The target is an Hpt domain-containing protein from Burkholderiales.

Target sequence: MSHTSPSEPPIDLQVLPDLTGCDDAMRDEFLADFRVTASESRDMLRQAMDAGDAAALASAAHRIKSSARYMGAMPLGQMSERLEQAGERADLDGARALLAQWHSEWQRVDGFIAGHLGLG

Starting binder sequence: DNELDEIIKRLGDLNRIEKRIIIRLIRIFLDKKDALSEDDVPKRILEIIKAFKKDDPEELIEEVKKFRQ

All structures and binding outcomes described here are computed predictions, not measurements.

## Trial 1: Arg20 and Arg24

The first trial makes Arg20→Asn/Arg24→Gln in helix 2 of the starting binder, which serves as the baseline. Arg20 forms salt bridges with target Glu29 and Asp33 and lies against target Phe30. Arg24 rests on target Thr20 and hydrogen-bonds to its backbone.

The pair is predicted to destabilize the complex and is dropped. The variant cannot be placed reliably, so its contacts are unknown. Shorter, uncharged amides would forfeit the salt bridges and probably some packing.

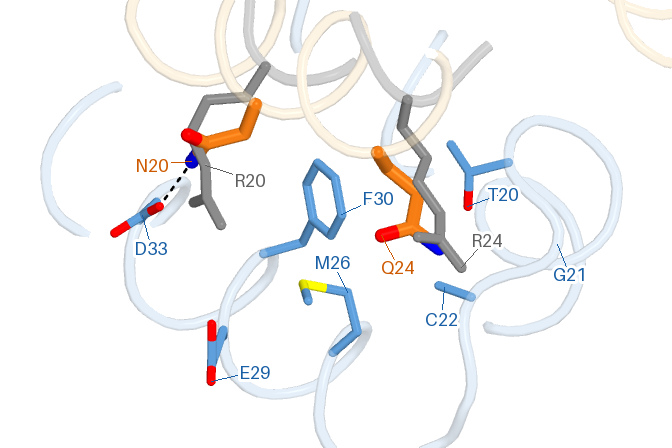
Arg20→Asn/Arg24→Gln near target Thr20, Glu29, Phe30 and Asp33, with old side chains in gray, new ones in orange and target residues in blue. Throughout, dashed lines are the polar contacts of just the one model drawn; a bond that most other predictions lack is treated as absent in the text.

## Trial 2: Arg24 and Leu25

Arg24→Leu/Leu25→Tyr changes neighbors that both touch target Thr20. Leu25 also meets target Leu19.

The result is predicted to be deleterious, and the baseline stands. No dependable binding geometry emerges. Leucine cannot make the arginine's side-chain hydrogen bond, and tyrosine may be too bulky for position 25, but the effects cannot be separated.

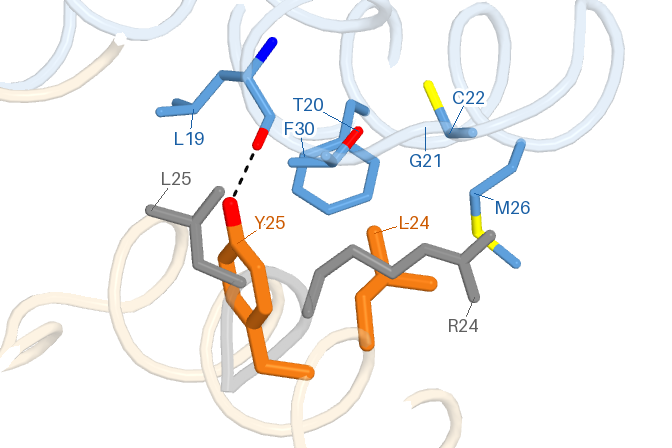
Arg24→Leu/Leu25→Tyr beside target Leu19, Thr20, Met26 and Phe30.

## Trial 3: Arg24 and Ala51

Arg24→Tyr/Ala51→Leu replaces the arginine at target Thr20 along with a helix 3 alanine whose backbone hydrogen-bonds to target Tyr70.

The combination is predicted to be neutral and is not kept. Tyr24 lies across target Thr20, Cys22 and Met26, while Leu51 only grazes target Tyr70. Binder Leu25 loses its packing against target Leu19, and binder Asp56 its bond to target Tyr70. Gains and losses may roughly cancel.

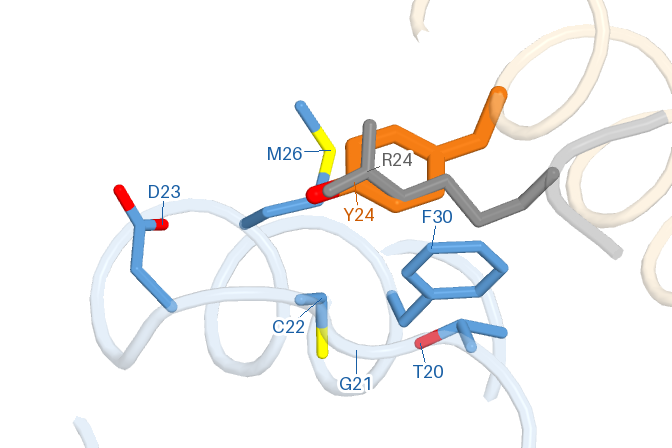
Arg24→Tyr among target Thr20, Cys22, Met26 and Phe30.

## Trial 4: Arg20 and Phe52

Arg20→Lys/Phe52→Tyr makes two conservative exchanges. Arg20 pairs with target Glu29 and Asp33, and Phe52 engages target Tyr70 through packing and a backbone hydrogen bond.

Predicted stability hardly changes, so the baseline remains. Lys20 keeps the contacts with target Phe30 and Asp33 but lacks the bridge to Glu29. Tyr52 behaves like the phenylalanine, which suggests that its hydroxyl adds little.

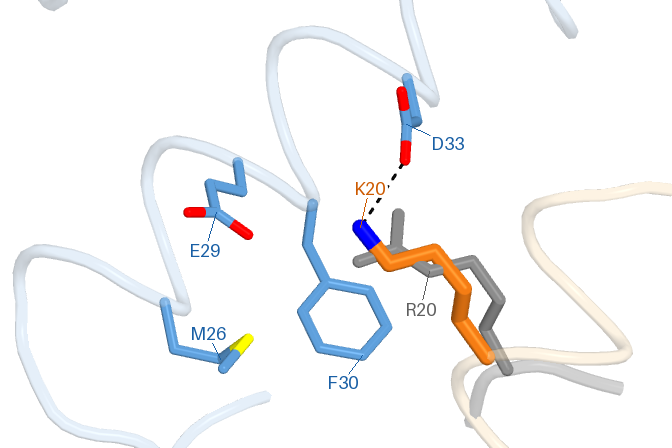
Arg20→Lys facing target Met26, Glu29, Phe30 and Asp33.

## Trial 5: Arg68

Arg68→Tyr alters a residue near the binder's C-terminus that hydrogen-bonds to the backbone of target Pro17 and Asp18.

This mutation is predicted to be neutral and is set aside. Tyr68 finds no lasting partner. Elsewhere, binder Pro57 gains contact with target Val15, and binder Val64 parts from target Leu19. The arginine's bonds may be worth little, as is common near a flexible chain end.

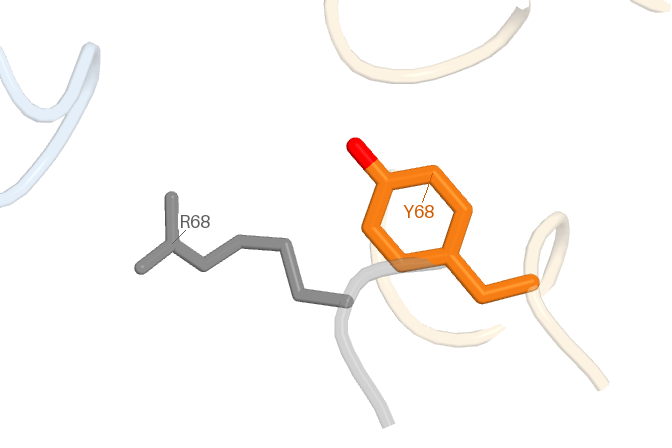
Arg68→Tyr, with the old binder superimposed on the new pose and no target residue near enough to draw.

## Trial 6: Arg68 again

Arg68→Ile replaces the same hydrogen-bond donor with a branched hydrocarbon.

The prediction is again neutral, and arginine stays. Ile68 makes no persistent contact with the target. With two unlike replacements tolerated, this position probably contributes little to recognition.

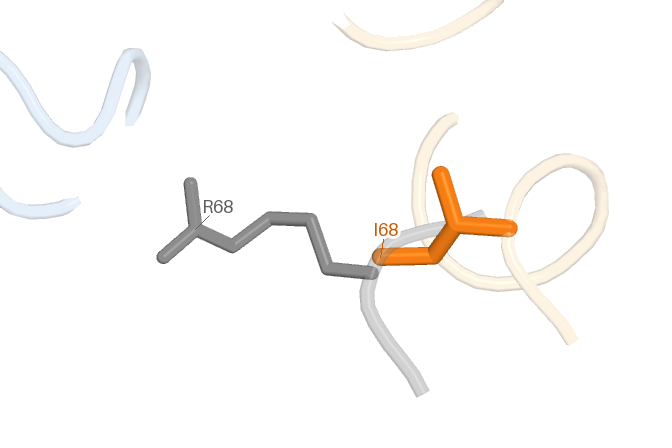
Arg68→Ile, with the old binder overlaid on the new pose and no target residue within drawing range.

## Trial 7: Ala51 and Asp55

The mutations are Ala51→Val/Asp55→His. The backbone of Ala51 bonds to target Tyr70. Asp55, in the loop after helix 3, forms a salt bridge with target Lys65 and both touches and hydrogen-bonds to target Ser66.

Together they are predicted to stabilize the complex, and the variant becomes the baseline. His55 lies against target His62, Lys65 and Ser66, and its backbone bonds to target Tyr70, which Val51 merely brushes. The loop's new contacts may outweigh the lost salt bridge, although valine could also contribute.

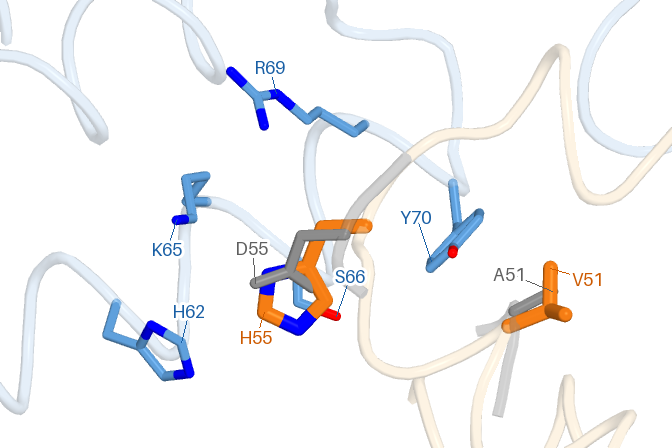
Ala51→Val/Asp55→His with target His62, Lys65, Ser66, Arg69 and Tyr70.

## Trial 8: Lys54 and Pro57

Lys54→Met/Pro57→Asn changes both flanks of that loop. Lys54 makes only glancing contact with target Tyr70, whereas Pro57, in helix 4, nestles among target Val15, Arg69, Tyr70 and Met74.

The pair is predicted to be strongly deleterious and is discarded. The model gives no trustworthy arrangement of the partners. Polar asparagine may replace neither proline's nonpolar surface nor its restraint on the backbone, though losing the lysine may matter too.

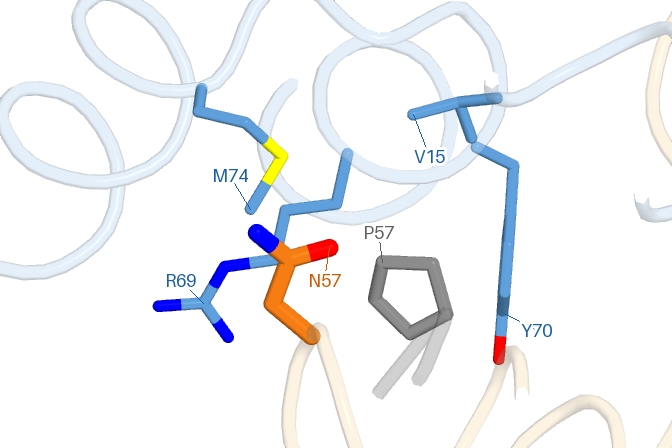
Pro57→Asn, overlaid on the baseline pose, with target Val15, Arg69, Tyr70 and Met74.

## Trial 9: Ile17 and Ile21

Ile17→Leu/Ile21→Tyr reshapes successive turns of helix 2. In this baseline, Ile17 contacts target Asp33, Phe34, Thr37, Ser67 and Met71, while Ile21 meets target Leu16, Phe30 and Tyr70.

A large destabilization is predicted, and both isoleucines stay. The new contacts cannot be assigned with confidence. A tyrosine ring may overcrowd the hydrophobic site around position 21, and leucine's different branching may fit poorly at 17.

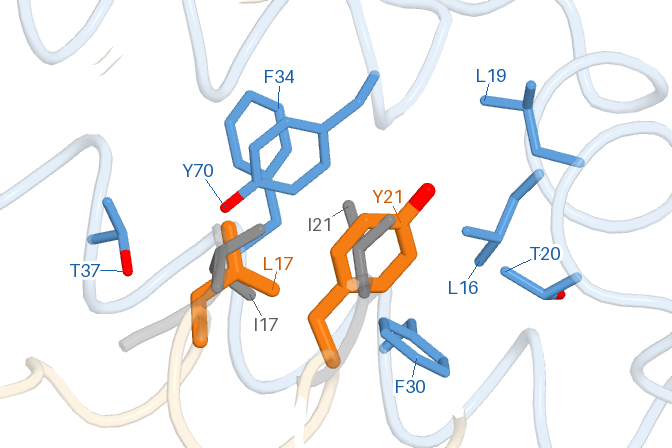
Ile17→Leu/Ile21→Tyr amid target Leu16, Phe30, Phe34, Thr37 and Tyr70.

## Trial 10: Lys54 and Asp56

Lys54→Tyr/Asp56→Leu removes two charges. Lys54 skims target Tyr70, and Asp56 hydrogen-bonds to that tyrosine through its own backbone.

These mutations are predicted to destabilize the complex greatly and are not adopted. No reliable pose is available to explain why. Aspartate often supports tight turns, so leucine might distort the loop. However, this trial shares the loss of Lys54 with trial 8, and that could underlie both results.

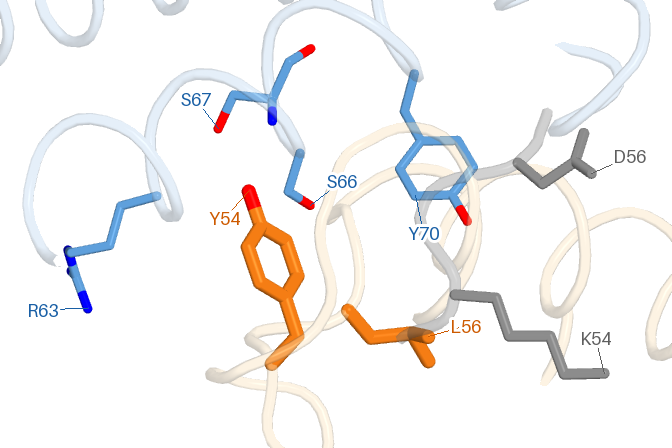
Lys54→Tyr/Asp56→Leu, superimposed on the baseline pose, near target Arg63, Ser66, Ser67 and Tyr70.

## Trial 11: Ile17 and Glu18

Ile17→Thr/Glu18→Gly shrinks adjacent helix 2 residues. Ile17 occupies the site around target Phe34, Thr37 and Met71, and Glu18 touches and hydrogen-bonds to target Ser66.

The change is predicted to be deleterious, leaving the baseline in place. Thr17 retains most of the packing and hydrogen-bonds to target Asp33 and Thr37. Gly18 loses target Ser66 and scarcely reaches Ser67. That loss, glycine's low helix propensity or the smaller nonpolar surface at 17 could account for the cost.

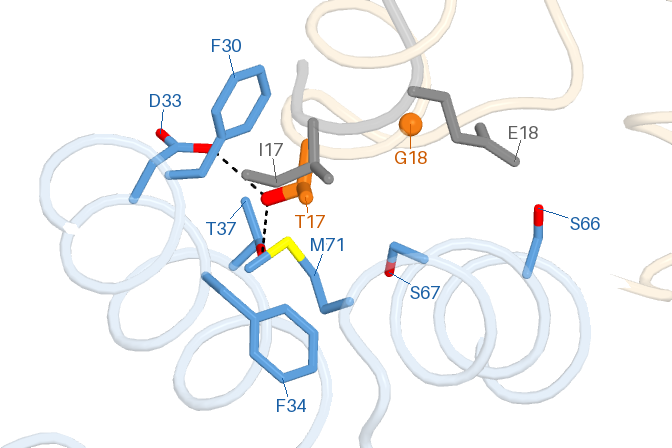
Ile17→Thr/Glu18→Gly with target Asp33, Thr37, Ser66, Ser67 and Met71.

## Trial 12: Arg20

Arg20→Lys now appears alone. The arginine still bridges target Glu29 and Asp33 and leans on Phe30.

The mutation is predicted to be beneficial and enters the baseline. Lys20 holds target Phe30 and Asp33 without the Glu29 bridge. Binder Arg24 gains packing against target Met26, as does binder Leu25 against target Thr20, while binder Arg16 loses its bridge to target Asp33. The slimmer lysine may let helix 2 settle more snugly. The neutral result of trial 4 could reflect its additional mutation or its different baseline.

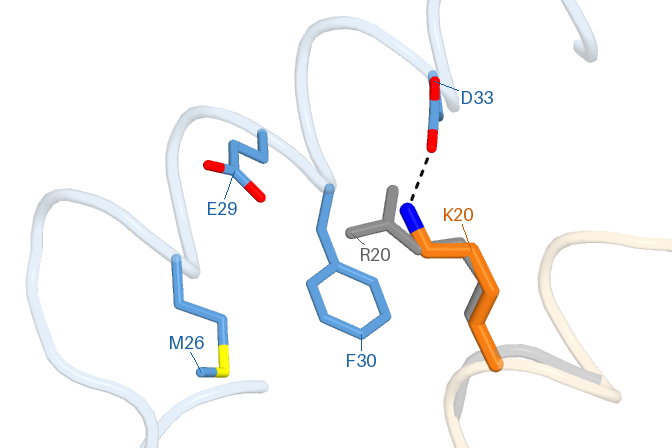
Arg20→Lys alongside target Met26, Glu29, Phe30 and Asp33.

## Trial 13: Lys54 and Pro57

Lys54→Trp/Pro57→Met introduces large hydrophobic side chains. Lys54 lies at the fringe of target Tyr70, and Pro57 fits against target Val15, Arg69, Tyr70 and Met74.

The variant is predicted to be severely destabilized and is dropped. Its placement on the target is uncertain. Read with trial 8, this suggests that hydrophobicity cannot substitute for proline's compact ring, or that Lys54 has a role its contacts do not reveal.

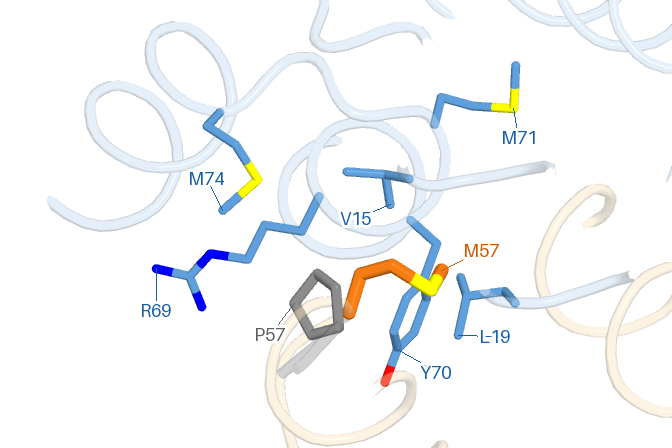
Pro57→Met, laid over the baseline pose, among target Val15, Arg69, Tyr70 and Met74.

## Trial 14: Ile28 and His55

Ile28→Arg/His55→Gly lengthens one side chain and removes another. Ile28, in helix 2, touches target Thr20. His55 rests on target His62 and Ser66, with its backbone bonded to target Tyr70.

The pair is predicted to stabilize the complex, and both mutations carry forward. Arg28 keeps the contact with target Thr20 and hydrogen-bonds to the backbone of target Asp18 and Leu19. The Gly55 backbone bonds to target Arg69 and Tyr70. Arginine plausibly suits the exposed carbonyls at the end of a target helix, and glycine may let the loop approach more closely. Either could supply the gain.

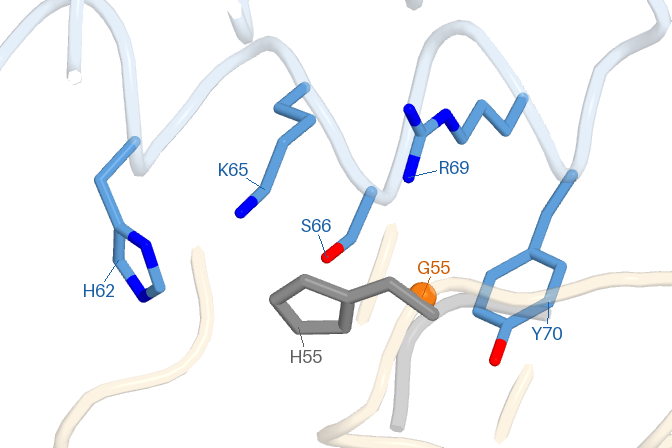
His55→Gly next to target His62, Lys65, Ser66, Arg69 and Tyr70.

## Trial 15: Leu11 and Ile61

In Leu11→Val/Ile61→Arg, the helix 1 leucine has no sustained target contact, while the helix 4 isoleucine lies against target Asp18 and Leu19.

This combination is predicted to be beneficial and becomes the baseline. Val11 remains off the interface, and Arg61 only lightly touches target Val15, Asp18 and Leu19, so the contacts do not explain the gain. Attraction to the acidic target Asp18 and altered packing within the binder are both possible.

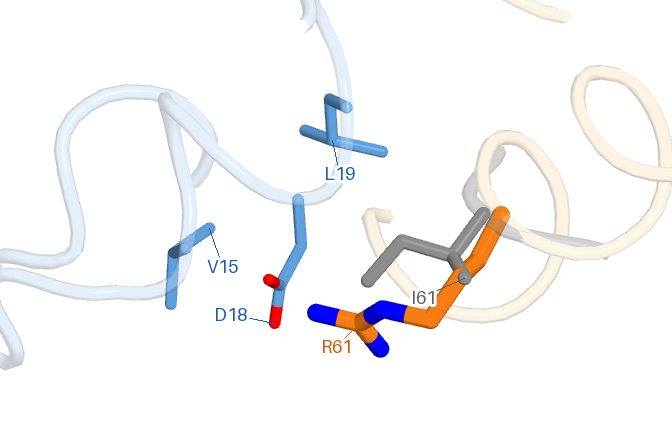
Ile61→Arg near target Val15, Asp18 and Leu19.

## Trial 16: Asn15 and Arg24

Asn15→Asp/Arg24→Glu adds two acids. Asn15, in the loop before helix 2, hydrogen-bonds to the backbone of target Arg63. Arg24 now lies on target Thr20 and Met26.

The effect is predicted to be neutral, and neither mutation is kept. Asp15 loses the backbone bond and makes only faint contacts, while Glu24 packs against target Thr20, Met26 and Phe30. Tolerance of a reversed charge suggests that position 24 works mainly through packing.

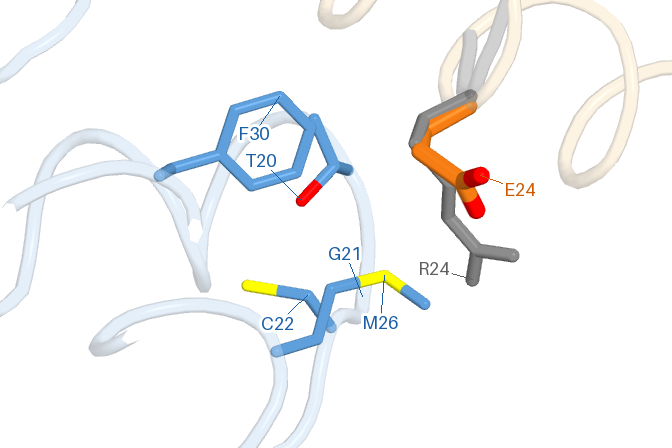
Arg24→Glu with target Thr20, Met26 and Phe30.

## Trial 17: Asn15 and Ile17

Asn15→Asp/Ile17→Thr replaces the asparagine bonded to target Arg63 and the isoleucine now seated on target Phe30, Thr37 and Met71.

The complex is predicted to be about equally stable, so the baseline holds. Asp15 touches target Thr37 and hydrogen-bonds to target Ser67. Thr17 bonds to target Asp33 and Thr37 but leaves Phe30. Polar contacts may compensate for lost hydrophobic ones, and the tolerance of threonine here casts suspicion on Gly18 in trial 11.

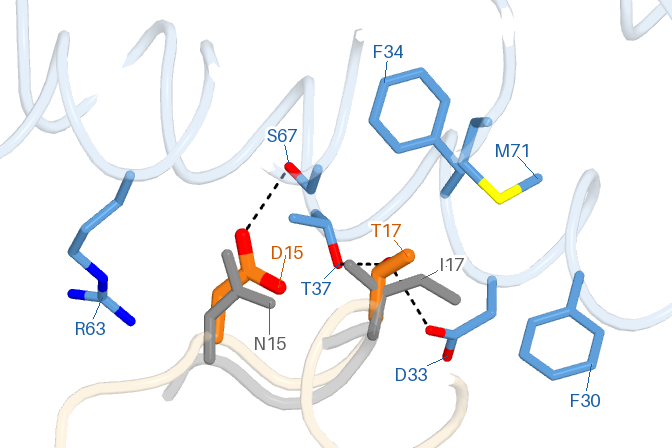
Asn15→Asp/Ile17→Thr among target Asp33, Thr37, Arg63, Ser67 and Met71.

## Trial 18: Ile17 and Leu60

Ile17→Thr/Leu60→Ser combines the same exchange near target Thr37 with one in helix 4, where Leu60 lies against target Leu19 and Tyr70.

The pair is predicted to destabilize the complex and is rejected. Thr17 hydrogen-bonds to target Thr37. Ser60 touches and bonds to target Tyr70 but no longer reaches target Leu19, and binder Gly55 loses its bond to that tyrosine. Since threonine is tolerated in trial 17, the missing leucine bulk is the likelier cause, though it is not tested alone.

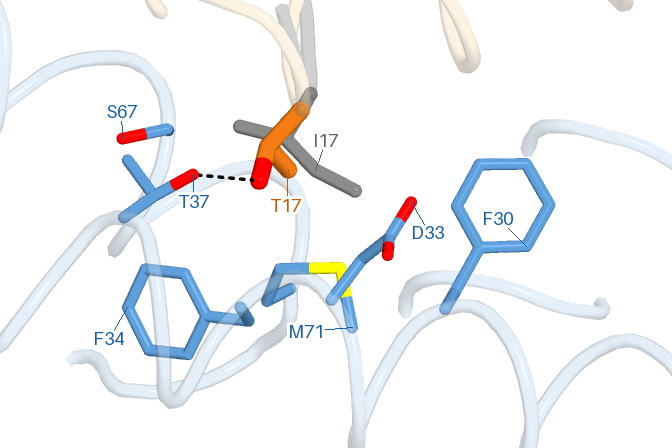
Ile17→Thr beside target Phe30, Asp33, Thr37, Ser67 and Met71.

## The resulting design

The best design is the baseline set in trial 15, which is predicted to form a far more stable complex than the starting binder. It carries Leu11→Val/Arg20→Lys/Ile28→Arg/Ala51→Val/Asp55→Gly/Ile61→Arg.

Final binder sequence: DNELDEIIKRVGDLNRIEKKIIIRLIRRFLDKKDALSEDDVPKRILEIIKVFKKGDPEELREEVKKFRQ

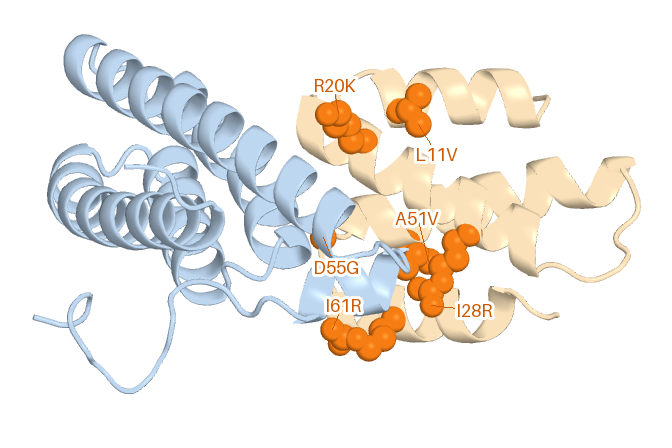
The whole final complex, with the target in pale blue, the binder in pale orange and side chains that differ from the start as orange spheres.

## What the target favors

The predictions favor a hydrophobic center with polar contacts around it. On binder helix 2, aliphatic Ile17, Ile21 and Leu25 cover target Leu16, Leu19, Phe30 and Met71. Lysine at binder position 20 suits target Phe30 and Asp33, and is the only gain traced to a single mutation. At position 28, a long hydrogen-bond donor reaches the backbone of target Asp18 and Leu19.

Target Tyr70 is the other focus. Binder Phe52, Pro57 and Leu60 pack around it, while the backbones of Phe52, Gly55 and Asp56 hydrogen-bond to it. The favored arrangement has an aromatic ring at 52, glycine at 55, proline at 57 and hydrophobic bulk at 60. Binder position 68 is permissive, and 24 appears to accept varied side chains that preserve packing.

The predictions argue against tyrosine at binder position 21 or 25, a short neutral residue at 20, glycine at 18, serine at 60, and replacing Lys54 together with Asp56 or Pro57. All of these cautions come from paired mutations, so the share of each individual residue remains an inference.